# Design review: a minibinder against ribosomal protein L10

The target was 50S ribosomal protein L10 from Apibacter, or possibly one domain of it.

Target sequence: MDLSERLNAERKEYDLLLNKGVEFSIPVEYIKKEKIKRKGVFSFLPAKYKKVKLFKDKTFFIKQPVLRVLDRLSKEFLKLEFDINIDTANPMQFNKAVIPLVREKATVLAKIVAIAVLGMEYKNDKKLKEYTELFYNSLTPSKLVEIALLINTIGNLVDFTNSIRLLAPLRTAIPNPIEGNKEV

The site was a largely helical surface with an adjoining loop. Target residues F77, F82, F94, V98, I99, V102, V145 and L149 made it hydrophobic, while E81, R103 and E146 supplied charge. The starting design, a 71-residue minibinder, met it mainly through helix 3, supported by helix 2.

Starting sequence: SEEERIERTRELVRLIFRVPSGEDEEEVSRRFLRTAKELLKSDVSRQDKIMGQIMVLLMAAKYEERLEEAQ

Modelled complex:
């Protein structure tokens, strides 16, 4: 496949990703009452029930936000601001210095995800708190940041005159060489 | 310039999707750190600075995740 064909395939995949939006799933518990079966002569007794905790995946969906939701997200994104005063070329030292920031910002990240999932329903304070707490408790820090990055990327696409250029190198549209070498 | 900003953003997006699998982890981290420092300079736009901040948080979260897996 030559470079021109790869670039066209990347553009088609990019367009598909924009139209689909972002989705993720978390396990959510629910309670199911199950009848306790009785055998033999005891089958004439009244039915007994027990509560069983089960889990099912609940899927959440984030589509391109309308302008009011984008304004609300922008306000929340500003709360991620932090100063890094470490001047080092050592990535390990840098990563260790910023790990506490992930935990400090975790509630802000969860709220960003909640606003994006709720869309215009973000104005319902009870629902917003409920979703923020759910995502804070159910998603890993890595997953929270990944979703927040995708939300920020979608929001920036509304503002850019050439928005396709940011997502052109998406994974499936750029076949990864065995060793992950240079890419366009 | 706008071209440089776009290329830095593309590099950060590739790191998120783990496109450069098979590369030396320390070398990938050096490229990520260099790119993040460029996005966090005081003379970049607010949107670029926010993107850089999110990318710094992502690298830290991935590093912490690997430390937990090693235990």
């Amino acid at each position: 496949m030559d470079l021109s064909e790869r670039l066209n395939a990347e553009r088609k995949e990019y367009d598909l990703l924009l139209n689909k939006g972002v989705e993720f799933s978390i396990p959510v518990e629910y309670i199911k009452k199950e009848k306790i079966k009785r055998k033999g002569v005891f089958s004439f007794l009244p039915a007994k029930y027990k509560k069983v905790k089960l889990f099912k995946d609940k899927t959440f969906f984030i589509k391109q936000p309308v302008l009011r939701v984008l304004d609300r997200l922008s306000k929340e994104f500003l709360k991620l601001e932090f100063d890094i005063n470490i001047d080092t070329a050592n990535p390990m030292q840098f990563n260790k210095a910023v790990i506490p920031l992930v935990r400090e910002k975790a509630t802000v990240l969860a709220k960003i995800v909640a606003i994006a999932v709720l869309g215009m329903e973000y104005k319902n304070d009870k629902k917003l708190k409920e979703y923020t707490e759910l995502f804070y408790n159910s998603l890993t820090p890595s997953k929270l940041v990944e979703i927040a990055l995708l939300i920020n990327t979608i929001g920036n696409l509304v503002d850019f005159t050439n928005s396709i250029r940011l997502l052109a190198p998406l994974r499936t549209a750029i076949p990864n060489p065995i060793e992950g070498n240079k890419e366009v | 310039s706008e071209e440089e900003r776009i290329e830095r953003t593309r590099e950060l997006v590739r790191l998120i999707f783990r496109v450069p699998s098979g590369e030396d982890e320390e070398e990938v981290s050096r490229r990520f750190l260099r790119t993040a420092k460029e996005l966090l300079k005081s003379d970049v736009s607010r949107q670029d600075k926010i993107m850089g901040q999110i990318m710094v948080l992502l690298m830290a979260a991935k590093y912490e995740e690997r430390l937990e897996e090693a235990q």

All structures and binding outcomes here are computed predictions, with no experimental measurements behind them. Every replacement was in the binder, and each variant was made from and compared with the reference, the best design up to that point.

## 1. E23->D/A60->H

The E23->D/A60->H variant was predicted to bind far more weakly than the reference, the starting design. Binder E23 lay in a loop without lasting target contact, whereas A60, in helix 3, sat against target V98 and I99. The variant could not be placed reliably. A bulky, polar histidine probably fitted poorly where a methyl group had been, though the replacements were not separated.

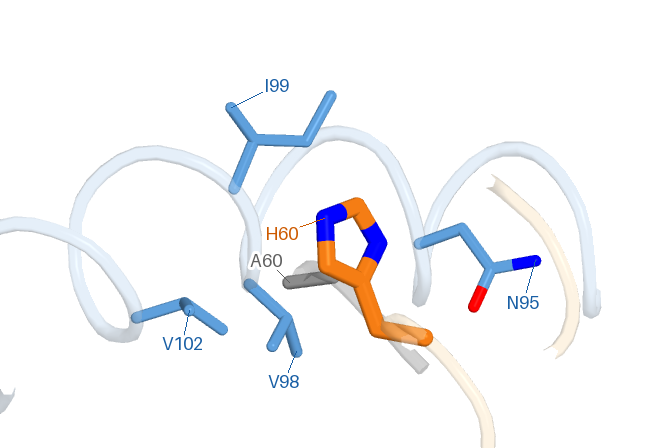
A60->H near target V98 and I99, with the old side chain gray, the new one orange and target residues blue. Throughout, dashed lines are the polar contacts of just the one model drawn; only those that persist from model to model count as bonds in the text.

## 2. E23->N/A60->W

E23->N/A60->W was classed by prediction as strongly affinity-reducing. Again, no dependable complex emerged. Tryptophan is hydrophobic enough for target V98 and I99, so the likely problem shared with histidine was size, although binder position 23 had also changed both times.

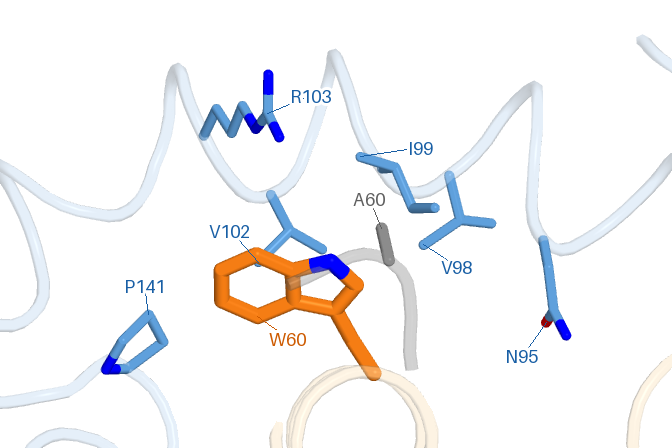
A60->W beside target V98, I99 and V102.

## 3. L57->N/A60->P

After L57->N/A60->P, the binder showed a large predicted loss in affinity, and its placement became uncertain. Binder L57, in helix 3, had nestled among target F82, L101, V102 and V145. Asparagine would put a polar amide in that greasy pocket, while proline at 60 would interrupt the helix's backbone hydrogen bonding. Either could have been responsible.

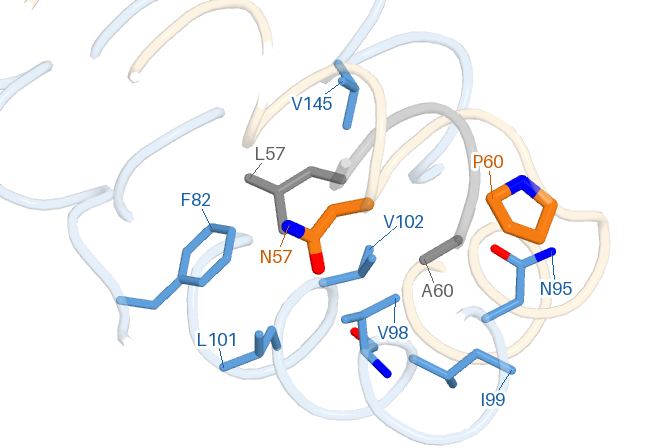
L57->N/A60->P laid onto the earlier design's pose, near target F82, V98, I99 and V102.

## 4. A61->L

For A61->L, computed affinity declined from the reference. Binder A61, in helix 3, had touched target V102, P141 and S142; with leucine, no trustworthy binding arrangement was found. This lone replacement suggested that the helix lay too close to the target here for a larger side chain.

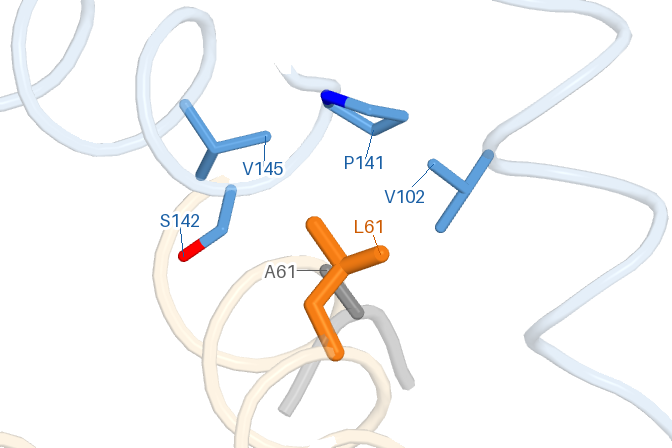
A61->L among target V102, P141, S142 and V145.

## 5. V56->A/Y63->I

V56->A/Y63->I was expected to underperform the reference in binding. In helix 3, binder V56 had met target F82, I84, F94 and V98, and Y63 had spread across target M92, N95, K96 and I99. The variant had no reliable docked structure. Both replacements shrank a well-engaged side chain, plausibly leaving too little buried surface.

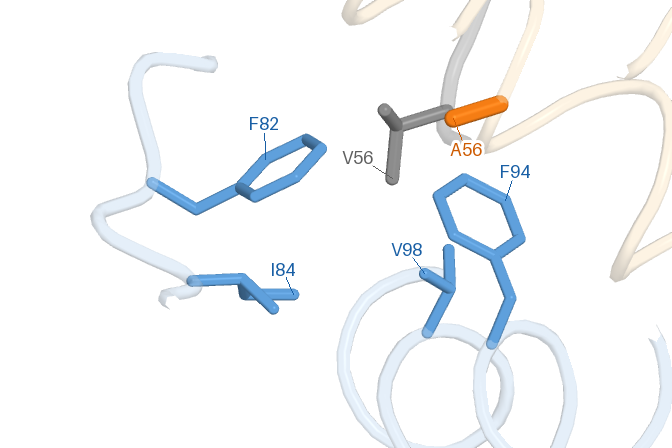
V56->A beside target F82, I84, F94 and V98.

## 6. K37->R/E64->R

With K37->R/E64->R in place, modelled binding was about the same, and the reference stayed. In helix 2, binder K37 had hydrogen-bonded to the backbone of target T88; in a shifted pose, arginine bonded to the backbone of target I86, D87 and A89. In helix 3, binder R64 kept contact with target I99 but lost glutamate's salt bridge to target R103. Gains and losses may have cancelled.

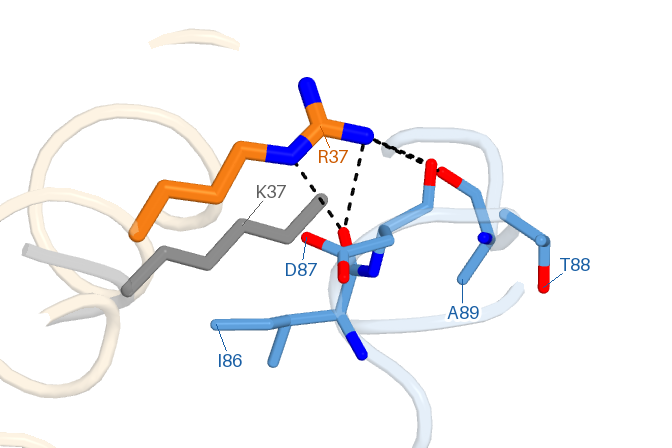
K37->R near target I86, D87, T88 and A89, with the old binder laid onto the new pose.

## 7. L12->K/Q47->R

The L12->K/Q47->R variant was predicted to bind far more strongly and became the reference. Binder Q47, in helix 3, had only grazed target N156 and D159, whereas arginine formed a salt bridge with D159. Binder position 12, in helix 1, had no persistent contact before or after. The binder also moved, bringing its E2 and I6 against target L16. The new charge pair was an attractive explanation, but no variant isolated it.

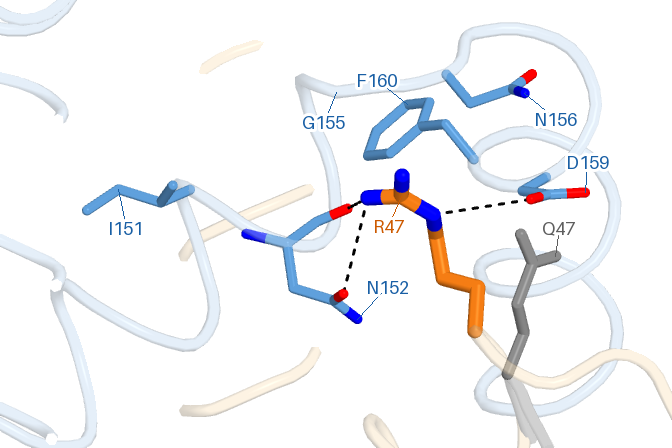
Q47->R near target N152, N156 and D159.

## 8. E26->D/L57->M

Prediction classed E26->D/L57->M as sharply affinity-reducing. Binder E26, in helix 2, had rested on target P91 and M92, contacts the shorter aspartate lost. Binder M57 stayed in its pocket but traded target L101 for L80, and helix 1 lost contacts as the binder shifted. Shorter reach at 26 or methionine's different shape may have mattered.

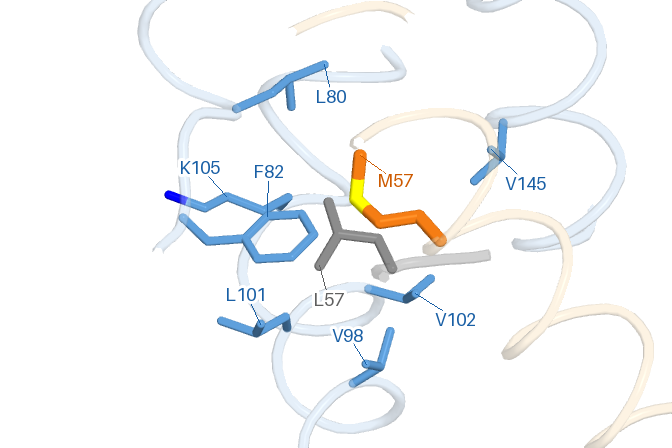
L57->M among target L80, F82, L101, V102 and V145.

## 9. R10->L

After R10->L, predicted affinity was level with the reference, and the replacement was not kept. Arginine and leucine at this helix 1 position both touched target L17, suggesting that the contact needed no charge. Nearby, binder K12 gained a salt bridge to target E13, while binder E2 left target L16.

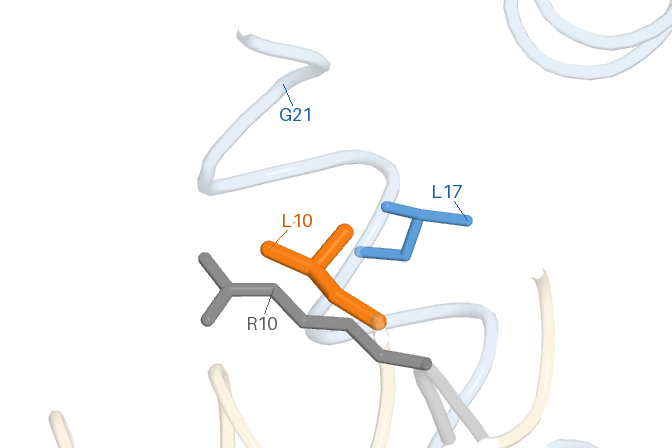
R10->L beside target L17 and G21.

## 10. E26->G/Q53->R

For E26->G/Q53->R, computed affinity fell steeply. Glycine gave up binder E26's contact with target M92 and only brushed P91. In helix 3, binder Q53 had lain against target E81 and F82 and hydrogen-bonded to the F82 backbone. Arginine kept the contacts but lost that bond, and formed no salt bridge with E81. Either loss could have contributed, as could glycine's tendency to loosen helices.

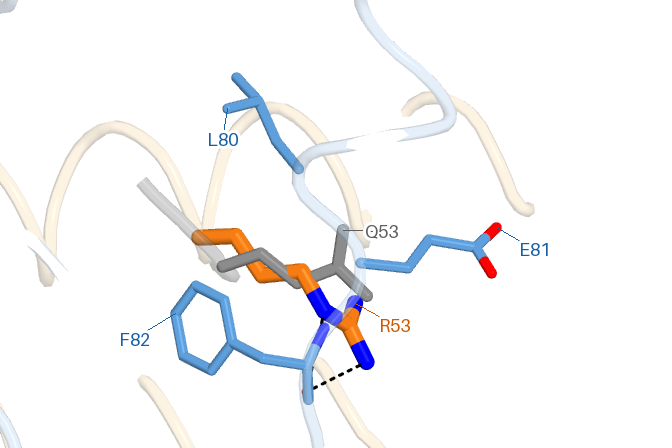
Q53->R beside target L80, E81 and F82.

## 11. V13->L

V13->L was expected to match the reference in binding and was not carried forward. Binder V13, in helix 1, had been in marginal contact with target Y14, L150 and F160. Leucine reached target L17 and F160, while binder L57 lost target K105. Extra hydrophobic contact here brought no apparent net benefit.

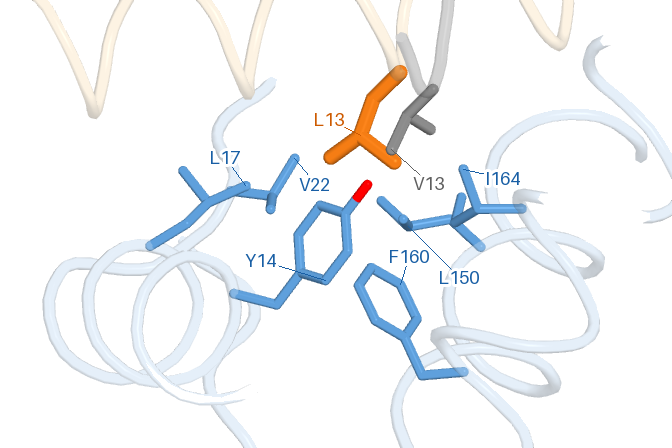
V13->L near target Y14, L17, L150 and F160.

## 12. V13->T

With V13->T in place, modelled binding was stronger, and this variant became the reference. Threonine resembles valine in shape but carries a hydroxyl, and it made no lasting target contact. The binder repositioned: helix 1 residues E2 and I6 left target L16, while helix 2 residues F32 and T35 met target L167 and L166, respectively. Binder D48 also approached the like-charged target D159. The benefit may have come from this reseating; contacts at position 13 did not explain it.

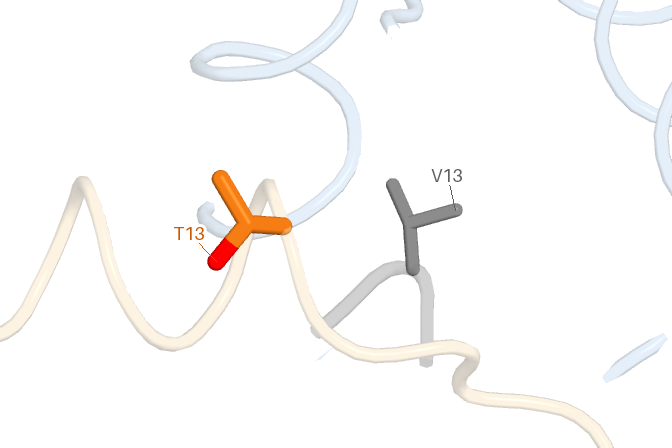
V13->T with the old binder laid onto the new pose and no target residue near enough to draw.

## 13. I54->L/A61->L

The I54->L/A61->L variant was predicted to bind much more weakly. At binder position 54, in helix 3, leucine kept target F77 and L149 but exchanged N152 for V145. Binder L61 extended beyond alanine's contact with target S142 to I99, V102, P141 and V145. However, the binder shifted, and its E25 and E26 lost target M92. Leucine at 61 may have wedged the helix out of position, consistent with variant 4, though I54->L was never tested alone.

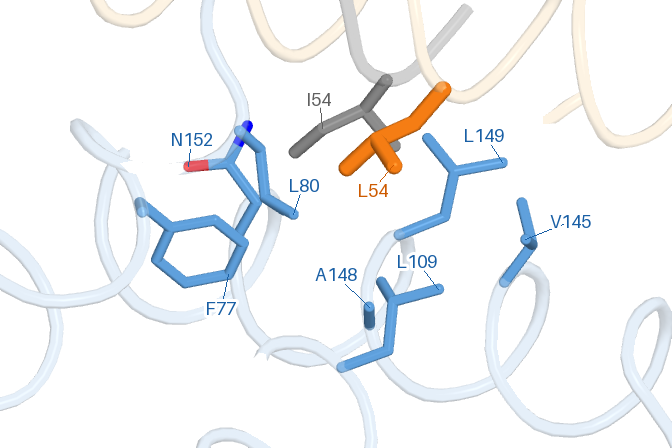
I54->L near target F77, V145, L149 and N152.

## 14. Q53->S

Q53->S was classed as strongly affinity-reducing in the predictions. Serine preserved the hydrogen bond to the target F82 backbone but no longer touched target E81. As the binder moved, its E26 lost target P91 and M92, and its F17 lost target L150. Taken with arginine in variant 10, this suggested that the position needed both glutamine's reach and its hydrogen bond.

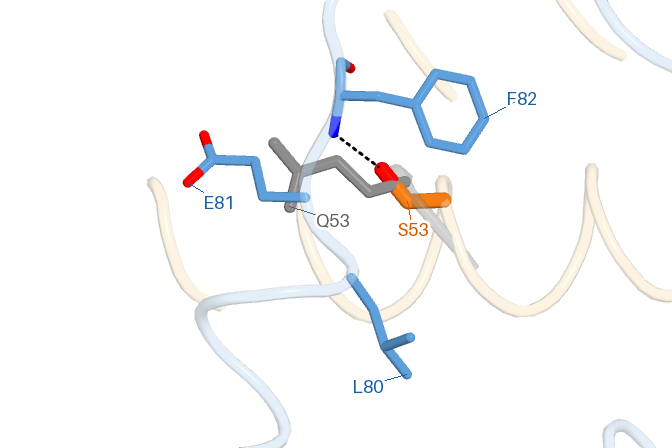
Q53->S beside target L80, E81 and F82.

## 15. K37->L

After K37->L, predicted affinity dropped heavily, and the complex could not be modelled with confidence. Binder K37 had lain against target I86, a contact leucine might seem to suit. Since arginine had been tolerated in variant 6, a long side chain with a charged tip was probably preferable beside this target loop.

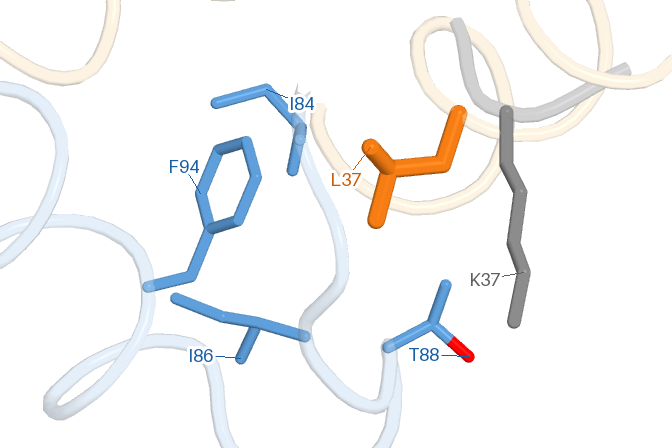
K37->L near target I84, I86, T88 and F94.

## 16. L33->I

For L33->I, computed affinity showed a large decline. Binder L33, in helix 2, had touched target I86, P91 and F94; isoleucine missed I86. The pose changed, and binder R30 lost its hydrogen bond to the target T88 backbone. With size and hydrophobicity conserved, branching closer to the backbone was the likely cause.

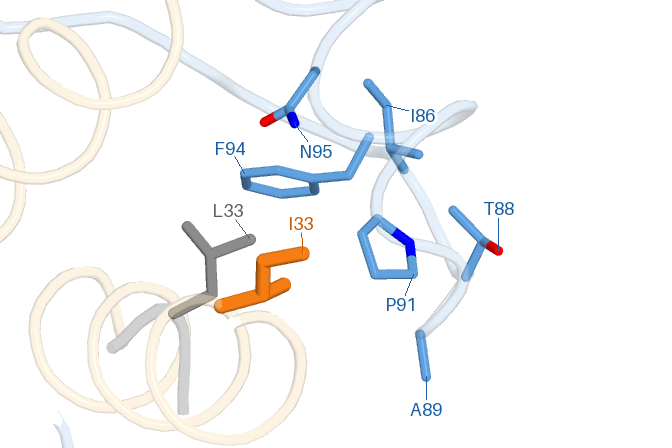
L33->I among target I86, P91 and F94.

## 17. R10->L/V56->F

R10->L/V56->F was expected to fall far short of the reference in binding, and yielded no credible bound structure. Binder R10 had by then no stable target contact, whereas V56 sat among target F82, I86, F94 and V98. Crowding by phenylalanine was the likelier cause, since R10->L alone had been neutral, albeit on an earlier reference.

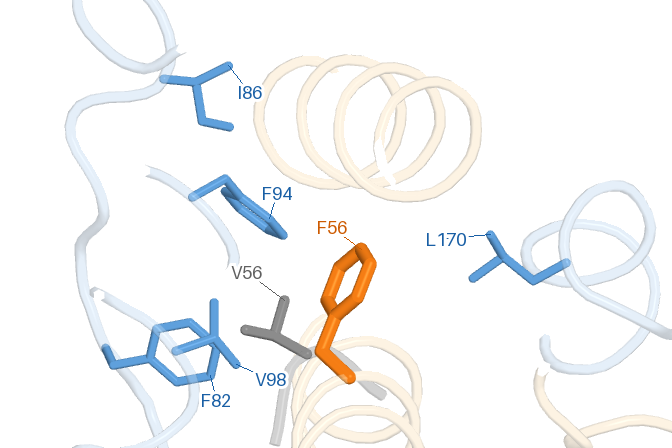
V56->F among target F82, I86, F94 and V98.

## The final design

The best design was variant 12, carrying L12->K/V13->T/Q47->R. It was predicted to bind far better than the start, with a confidently modelled interface. In that model, binder K12 touched target K20 and binder R47 touched target N156; the salt bridge to D159 from variant 7 was absent.

Final sequence: SEEERIERTREKTRLIFRVPSGEDEEEVSRRFLRTAKELLKSDVSRRDKIMGQIMVLLMAAKYEERLEEAQ

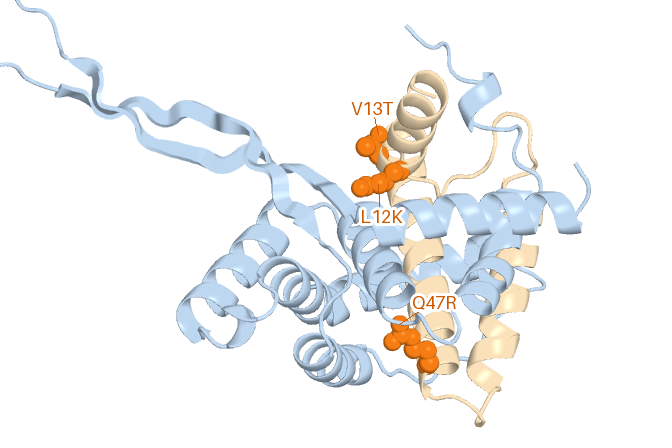
The final complex, with the target pale blue, the binder pale orange and side chains differing from the start as orange spheres.

## What the target wanted

The predictions favored a closely fitted hydrophobic face on binder helix 3: I54 against target F77 and L149, medium-sized V56 and L57 around target F82, and broad Y63 over target M92 and I99. Small alanines suited binder positions 60 and 61. At the polar margins, the favored design kept binder Q53 against target E81 and F82, and paired binder K62 and E64 with target E146 and R103, respectively, although the latter pair was lost in a neutral variant.

On binder helix 2, the predictions favored leucine at 33, a long basic residue at 37 and, less certainly, glutamate's reach at 26. The predicted gains came from polar or charged replacements outside the core: threonine at 13, and lysine at 12 together with arginine at 47.

The predictions argued against bulk at binder positions 56, 60 and 61, shortening at 26, 53, 56 and 63, and polarity or proline in the core, though much of that evidence came from paired replacements. Even leucine to isoleucine at 33 was costly in the models, so shape appeared to matter as much as hydrophobicity.